# Editing a nanobody against a phage tail assembly protein

The target is a phage tail assembly protein from Desulfovibrionaceae.

Target sequence: MAKNKRITTIELSEPITVGDKEVSQLTMRRCLVRDRIEAQRAAGPDATPGEVEVTLFGLLCDIPSEDLLDMPDGDYELLVEAYLFLKASPRQAPRQEGESQS

Starting nanobody, numbered sequentially rather than by an antibody scheme: QVQLVESGGGLVQAGDSLRVSCAGSGFTFSNYAMGWFRQAPGKEREFVASILNPSITGYADSVRGRFTISRDNAESMMYLQMNSLKPEDTAVYYCAALSKSRGGGLEPEDYEYWGQGTQVTVSS

Predicted structure:
């Protein structure tokens, strides 16, 4: 079963540098609980929530998290959007009321 | 009152290209994640591609590199360009929509609205 191979592609508005290469496209996989635990461990016990998040996205995109720090903030929001898209658990089949609670 | 209508299906030869379209009405298109699913006879409906916005897309492994999803929010249209078609791509292709506020989008159960489907048949 390859259910955990959900991947989405993010086209950056501006390239970032990863190693010696310019990268205009990132690929993000779905976050597992194991990834959250690893991100916290890798970021360290004193890491801020933002540092943990960037570390997590680095793991999910398979690139060094420090290379994400060079991206425009607007492109980082694309990573957040992709993360939320891949993360969602669709539990709602028996419920027919509106999806938005706000 | 939400409606999704697919078009552009047909019979093609292996190796050919085909573009299917989905027209949406009755909702603000840009507020919805859109997806393509397909169902071959005797099989369950499976994910093909998804698009949140022009910069964020997803593909099933079986179609990656051959299929391209796109959307035009101003015209309320979504497209699937299918290149290098194989007999295994033969299926009914469905357009689907899911409010972005819910999240999700890779399982059929995530999607709230569906089109009627368009048949794509790839002959060898």
């Amino acid at each position: 079963m390859a259910k955990n191979k959900r991947i989405t592609t993010i086209e950056l508005s501006e390239p970032i540098t990863v190693g010696d290469k310019e990268v205009s496209q990132l690929t993000m996989r779905r976050c597992l609980v194991r990834d959250r635990i690893e991100a916290q461990r890798a970021a360290g016990p004193d890491a801020t929530p933002g540092e943990v998040e960037v570390t997590l996205f680095g793991l999910l995109c398979d690139i060094p998290s420090e290379d994400l720090l060079d991206m425009p903030d607007g492109d980082y929001e694309l990573l957040v959007e992709a993360y939320l898209f891949l993360k969602a658990s669709p539990r709602q089949a028996p419920r027919q009321e509106g999806e938005s609670q706000s | 009152q939400v409606q999704l209508v697919e078009s552009g299906g047909g019979l093609v030869q292996a190796g050919d290209s085909l573009r299917v379209s989905c027209a949406g009405s009755g909702f603000t298109f840009s507020n919805y994640a859109m997806g393509w699913f397909r169902q071959a006879p005797g099989k369950e409906r499976e994910f093909v591609a998804s698009i949140l916005n022009p910069s964020i897309t997803g593909y099933a492994d079986s179609v990656r590199g051959r299929f391209t999803i796109s959307r035009d929010n101003a015209e309320s249209m979504m497209y699937l360009q299918m290149n290098s078609l194989k007999p295994e791509d033969t299926a009914v292709y469905y357009c689907a929509a899911l409010s972005k506020s819910r999240g999700g989008g890779l399982e059929p159960e995530d999607y709230e609205y569906w089109g009627q489907g368009t048949q794509v048949t790839v002959s060898s």

Every structure here, and the effect of every edit, comes from computational prediction rather than measurement.

## CDR2 and the middle of CDR3

The first design makes N53F and G58V in the binder's CDR2, and predicted binding is weaker. Beforehand, Asn53 hydrogen-bonds to target Glu81, while Gly58 only grazes target Ile7 and Thr8. The edited binder cannot be placed reliably on the target. Phenylalanine cannot supply that hydrogen bond and valine may crowd the target strand, so either edit could be responsible.

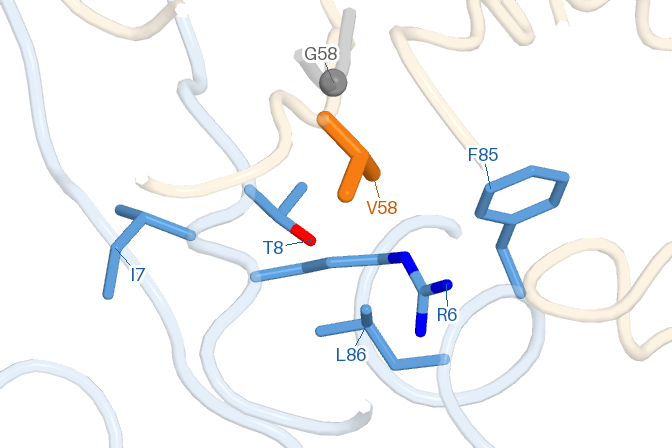
G58V, with the old residue in gray, the new side chain in orange and target Arg6, Ile7, Thr8, Phe85 and Leu86 in blue. Throughout, dashed lines are the polar contacts of just the one model drawn; the text counts only contacts that most of the models share.

L52E with S55G, also made on the starting sequence, is expected to hurt. Leu52 rests against target Glu81 and Phe85, and Ser55 touches target Leu78 while pairing its backbone with target Glu11. No dependable complex emerges after the edits. Glutamate may repel Glu81, and glycine may loosen the backbone pairing.

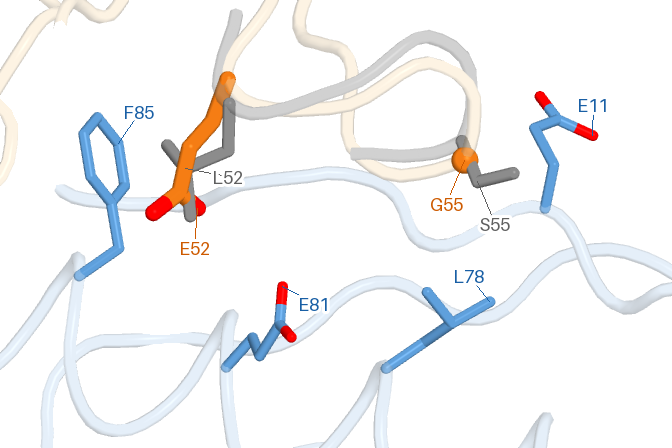
L52E and S55G beside target Glu11, Leu78, Glu81 and Phe85.

R102A, in CDR3, leaves predicted affinity about the same and is not kept. Arg102 lies against target Gln92, whereas alanine just brushes target Ala88 and Pro90. The long, charged side chain appears to contribute little.

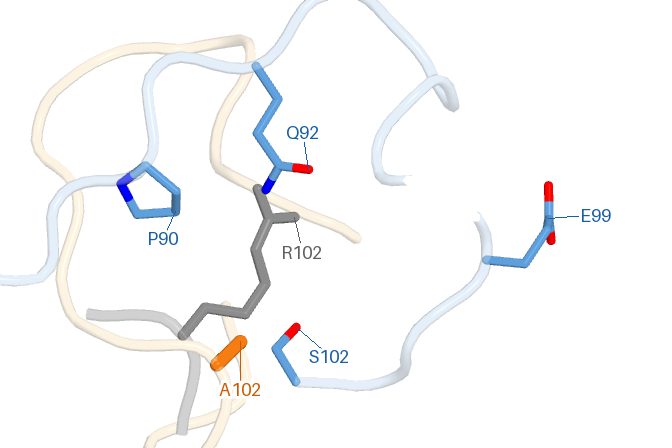
R102A with target Pro90, Gln92, Glu99 and Ser102.

With L52T and N53L in CDR2, predicted affinity falls. The original residues cover target Phe85 and Glu81 and hydrogen-bond to the latter; the new contacts are too uncertain to read. Threonine offers less hydrophobic surface and the leucine side chain cannot hydrogen-bond, but their effects are not separated.

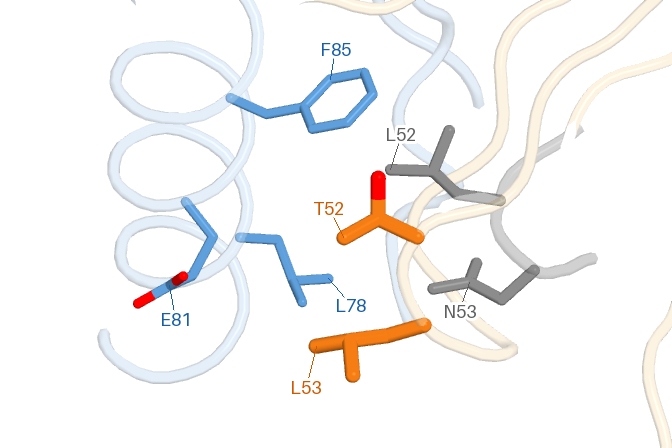
L52T and N53L near target Leu78, Glu81 and Phe85.

I56R, alone in CDR2, is predicted to be harmful. Ile56 nestles among Leu78, Glu81 and Ala82 on a target helix, and the arginine version finds no convincing placement. Despite the nearby glutamate, this largely nonpolar patch probably suits a compact hydrophobic residue better than a long, charged one.

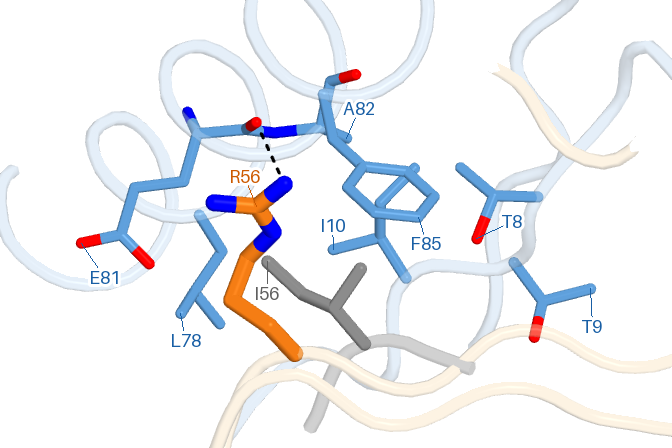
I56R among target Ile10, Leu78, Glu81, Ala82 and Phe85.

Pairing R102L with G103K in CDR3 weakens predicted binding, so the starting nanobody remains the parent sequence. Arg102 meets target Gln92 and Gly103 skims target Ala88, while the edited complex is uncertain. Since alanine is tolerated at 102, losing arginine is unlikely to be the whole explanation.

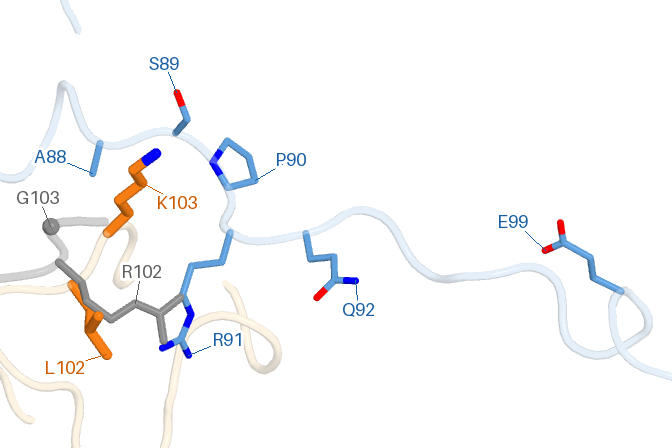
R102L and G103K alongside target Ala88, Ser89, Pro90, Arg91 and Gln92.

L52N in CDR2 and G104Y in CDR3 are together predicted to be harmless, but bring no gain and are dropped. Asn52 keeps leucine's contact with target Phe85 and loses the one with Glu81. Tyr104 retains glycine's backbone hydrogen bond to Phe85, adds hydrogen bonds with target Arg6 and the Ile7 backbone, and leans on Phe85 and Leu86. Meanwhile binder Arg64 leaves target Ile7, and binder Leu106 leaves target Arg6. The gains and losses may cancel.

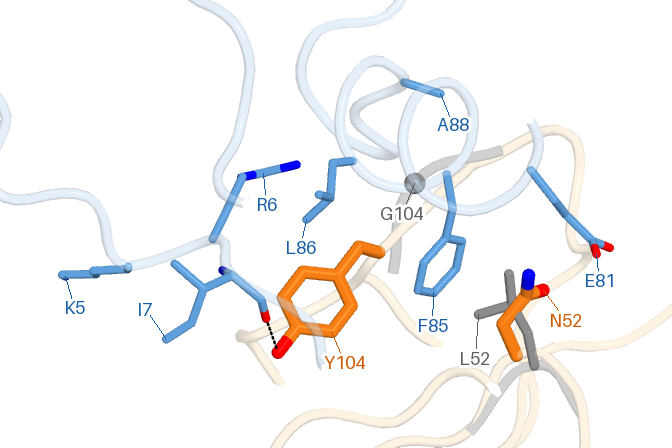
L52N and G104Y with target Arg6, Ile7, Glu81, Phe85 and Leu86.

## Along the CDR3 loop

L98K, near the base of CDR3, makes predicted binding stronger and enters the parent sequence. Neither leucine nor lysine holds a lasting contact with the target. The binder shifts, however: its Gly104 gains backbone hydrogen bonds with target Leu84 and Lys87, and the backbone of its Asp61 bonds to target Asn4. The effect seems indirect, perhaps acting through the shape of the loop.

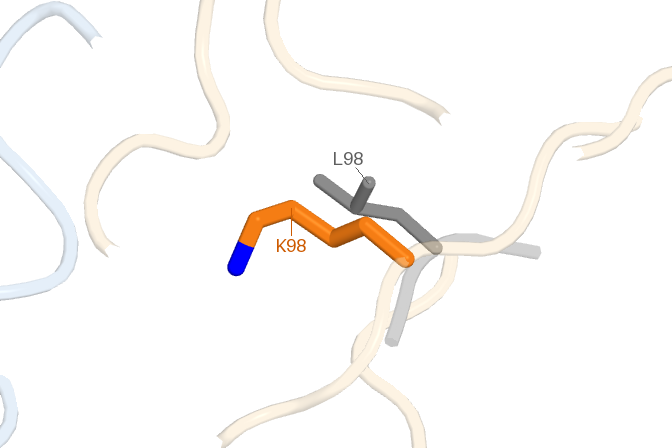
L98K, with no target residue close enough to draw.

Predicted affinity falls sharply with L106M and E107R. In the parent sequence, Leu106 lies against target Arg6, and Glu107 forms salt bridges with target Arg6 and Arg30. The edited design has no trustworthy binding arrangement. Placing a positive charge beside these arginines is a likely cause, although methionine may contribute.

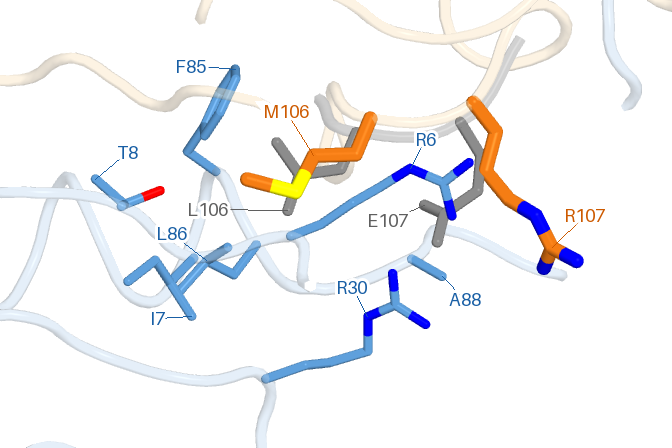
L106M and E107R near target Arg6, Arg30, Phe85 and Leu86.

E107L on its own is expected to hurt badly. Leucine cannot form the salt bridges to target Arg6 and Arg30, and the binder's position again becomes uncertain. Even an uncharged replacement is costly, which suggests that the acidic group itself matters.

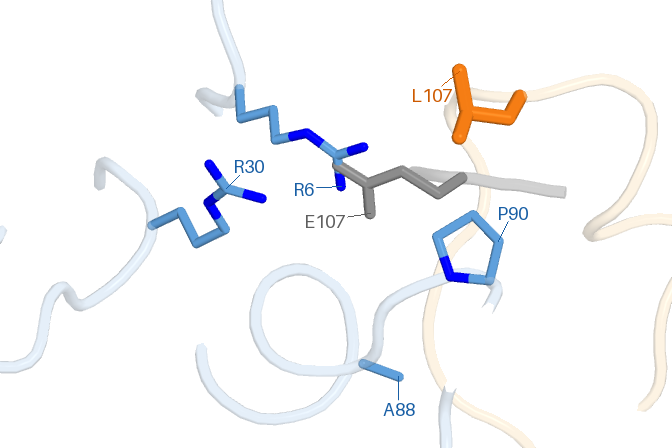
E107L with target Arg6, Arg30, Ala88 and Pro90.

L106F makes little difference to predicted binding and is set aside. Where leucine touches target Arg6, phenylalanine also reaches Thr8, Phe85 and Leu86. The binder moves, though, and its Asp61 loses contact with target Lys5 while its Gly105 loses a backbone hydrogen bond with Phe85. The larger ring appears to trade one set of contacts for another.

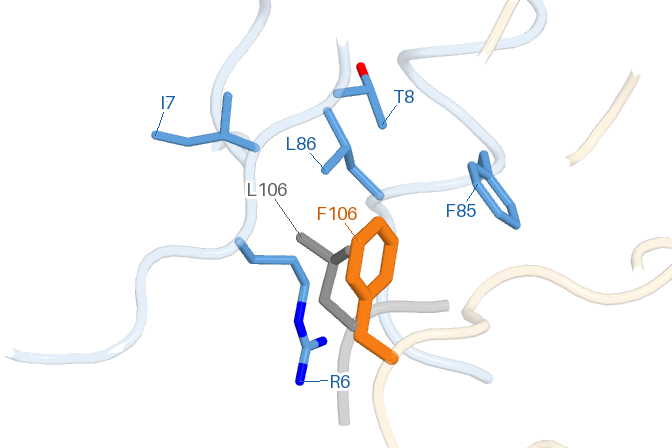
L106F beside target Arg6, Thr8, Phe85 and Leu86.

S101R is predicted to be neutral, and the parent sequence keeps its serine. Neither residue engages the target consistently, so the added charge has no evident partner.

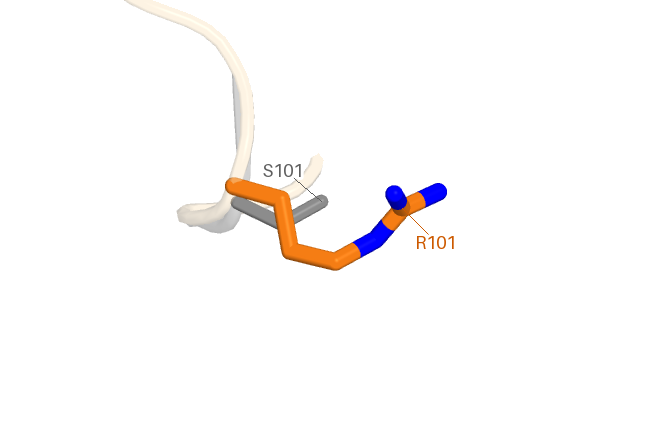
S101R, with no target residue within drawing range.

With S99D and G103K, predicted affinity rises, and both edits carry forward. Position 99 has no stable target contact before or after. Gly103 only skirts target Leu84, Lys87 and Ser89, whereas Lys103 settles against Lys87, plausibly through the nonpolar part of its side chain. Binder Ala33, in CDR1, gains contact with target Phe85, although binder Arg102 now approaches the like-charged target Arg95. Neither edit can take sole credit, and G103K's earlier appearance in a design with weaker predicted binding suggests that the accompanying residues matter.

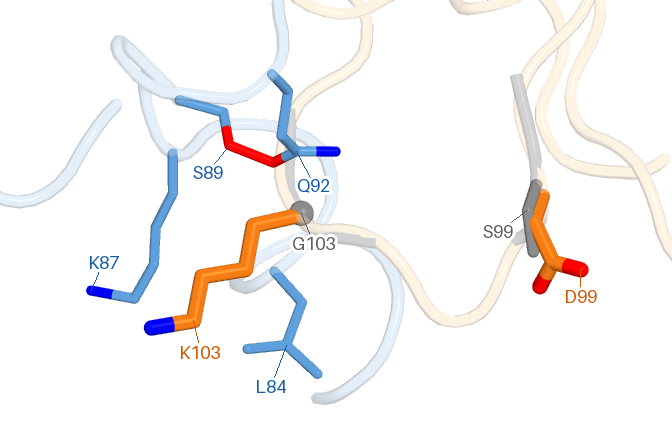
S99D and G103K with target Leu84, Lys87, Ser89 and Gln92.

P108V is predicted to be helpful and joins the parent sequence. Neither proline nor valine touches the target steadily, but other contacts change. Binder Phe47, in the framework, now meets target Arg6, and binder Leu106 gains a backbone hydrogen bond to Arg6 and contact with target Phe85. Binder Asp61 gives up its contacts with target Asn4 and Lys5. Removing proline's backbone constraint may let the loop fit more closely.

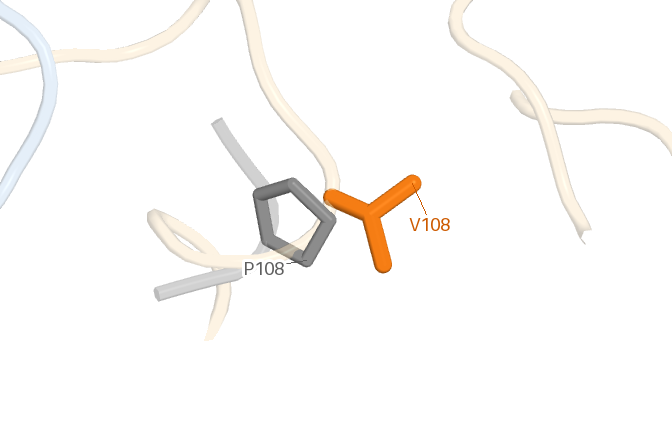
P108V, with no target residue near enough to show.

E107L, made on this updated parent sequence, weakens predicted binding and is discarded. Glu107 touches target Lys3 and bridges to Arg6 and Arg30; leucine simply rests against target Arg6 and Ala88. The contact from binder Phe47 and the hydrogen bond from binder Leu106 to Arg6 also disappear, while binder Asp61 regains target Lys5. The penalty is smaller than before, but nonpolar contact again seems a poor substitute for charge pairing.

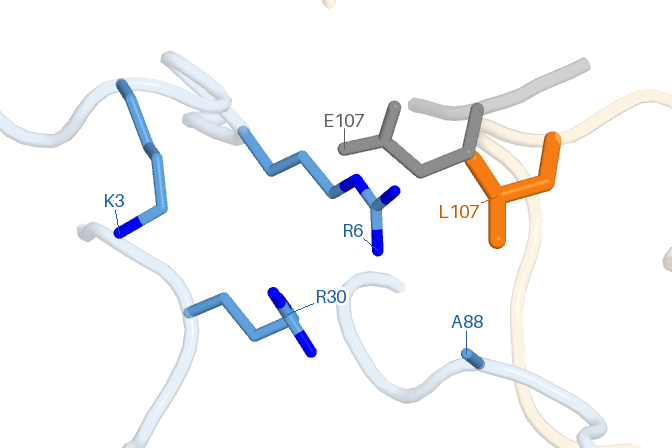
E107L among target Lys3, Arg6, Arg30 and Ala88.

## The base of CDR2 and the far end of CDR3

S50I with I51V, in CDR2, makes predicted binding much weaker, and neither is retained. Ile50 contacts target Phe85 as serine does, while Val51 loses isoleucine's faint touch on that ring. The binder shifts, separating its Phe47, Leu52 and Lys103 from target Arg6, Glu81 and Lys87, respectively. A branched, bulkier residue at 50 may push the surfaces out of register, but that edit is not tested alone.

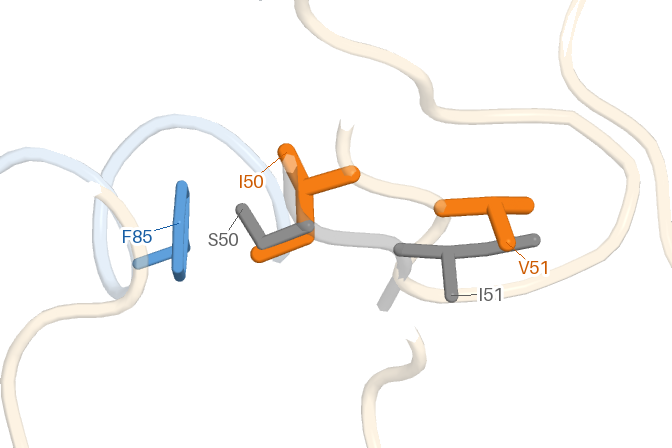
S50I and I51V next to target Phe85.

E109Y, in CDR3, leaves predicted affinity essentially level and is not adopted. Glu109 forms salt bridges with target Lys3 and Arg91 and lies along Arg91; tyrosine keeps only the packing with Arg91. These charge pairs seem more replaceable than those of Glu107, perhaps because the ring compensates.

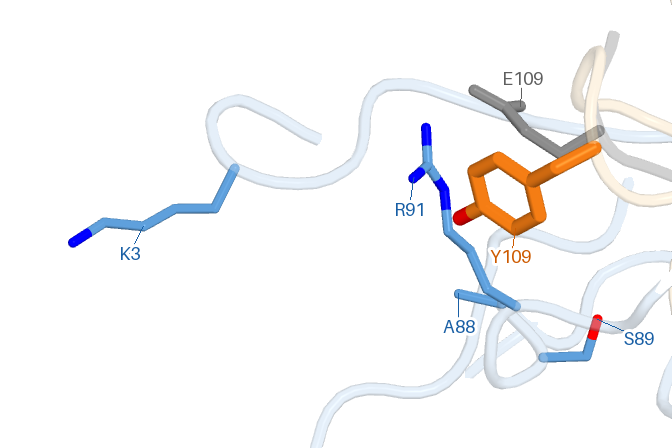
E109Y with target Lys3, Ala88, Ser89 and Arg91.

## The whole interface

The best design carries L98K, S99D, G103K and P108V. Its predicted binding is far stronger than that of the starting nanobody, and its interface is modelled with confidence.

Final sequence: QVQLVESGGGLVQAGDSLRVSCAGSGFTFSNYAMGWFRQAPGKEREFVASILNPSITGYADSVRGRFTISRDNAESMMYLQMNSLKPEDTAVYYCAAKDKSRKGGLEVEDYEYWGQGTQVTVSS

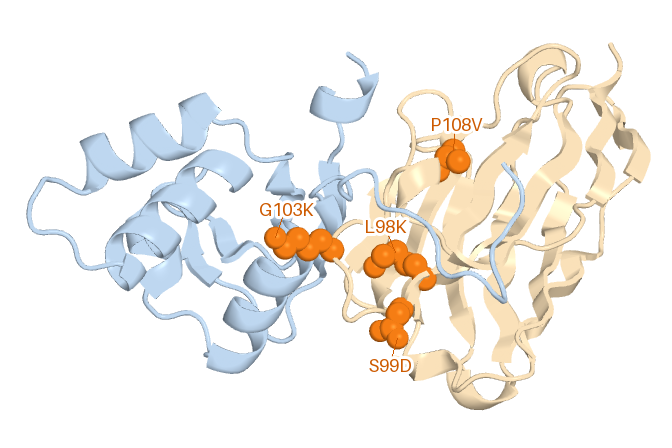
The final complex, with the target in pale blue, the binder in pale orange and the side chains changed by L98K, S99D, G103K and P108V as orange spheres.

The predictions favor a binder that surrounds target Phe85 and covers its helix, using Ala33, a small Ser50, Leu52 and a hydrophobic Ile56, with a polar Asn53 bonding to target Glu81. Backbone hydrogen bonds flank this patch: binder Ser55 and Thr57 pair with the target strand at Glu11 and Thr9, and binder Gly104 and Gly105 pair with target Leu84, Phe85 and Lys87. In CDR3, they favor a hydrophobic residue at 106 and, most clearly, glutamate at 107 facing target Arg6 and Arg30. Lys98 and Val108 appear to help indirectly, and Asp99 and Lys103 are favored as a pair.

Binder positions 101, 102 and 109 each tolerate the single edit tried. The predictions argue against removing the negative charge at 107 or putting arginine at 56. Less directly, through paired edits, they also discourage added bulk at 50, an acid at 52 and a hydrophobic residue at 53.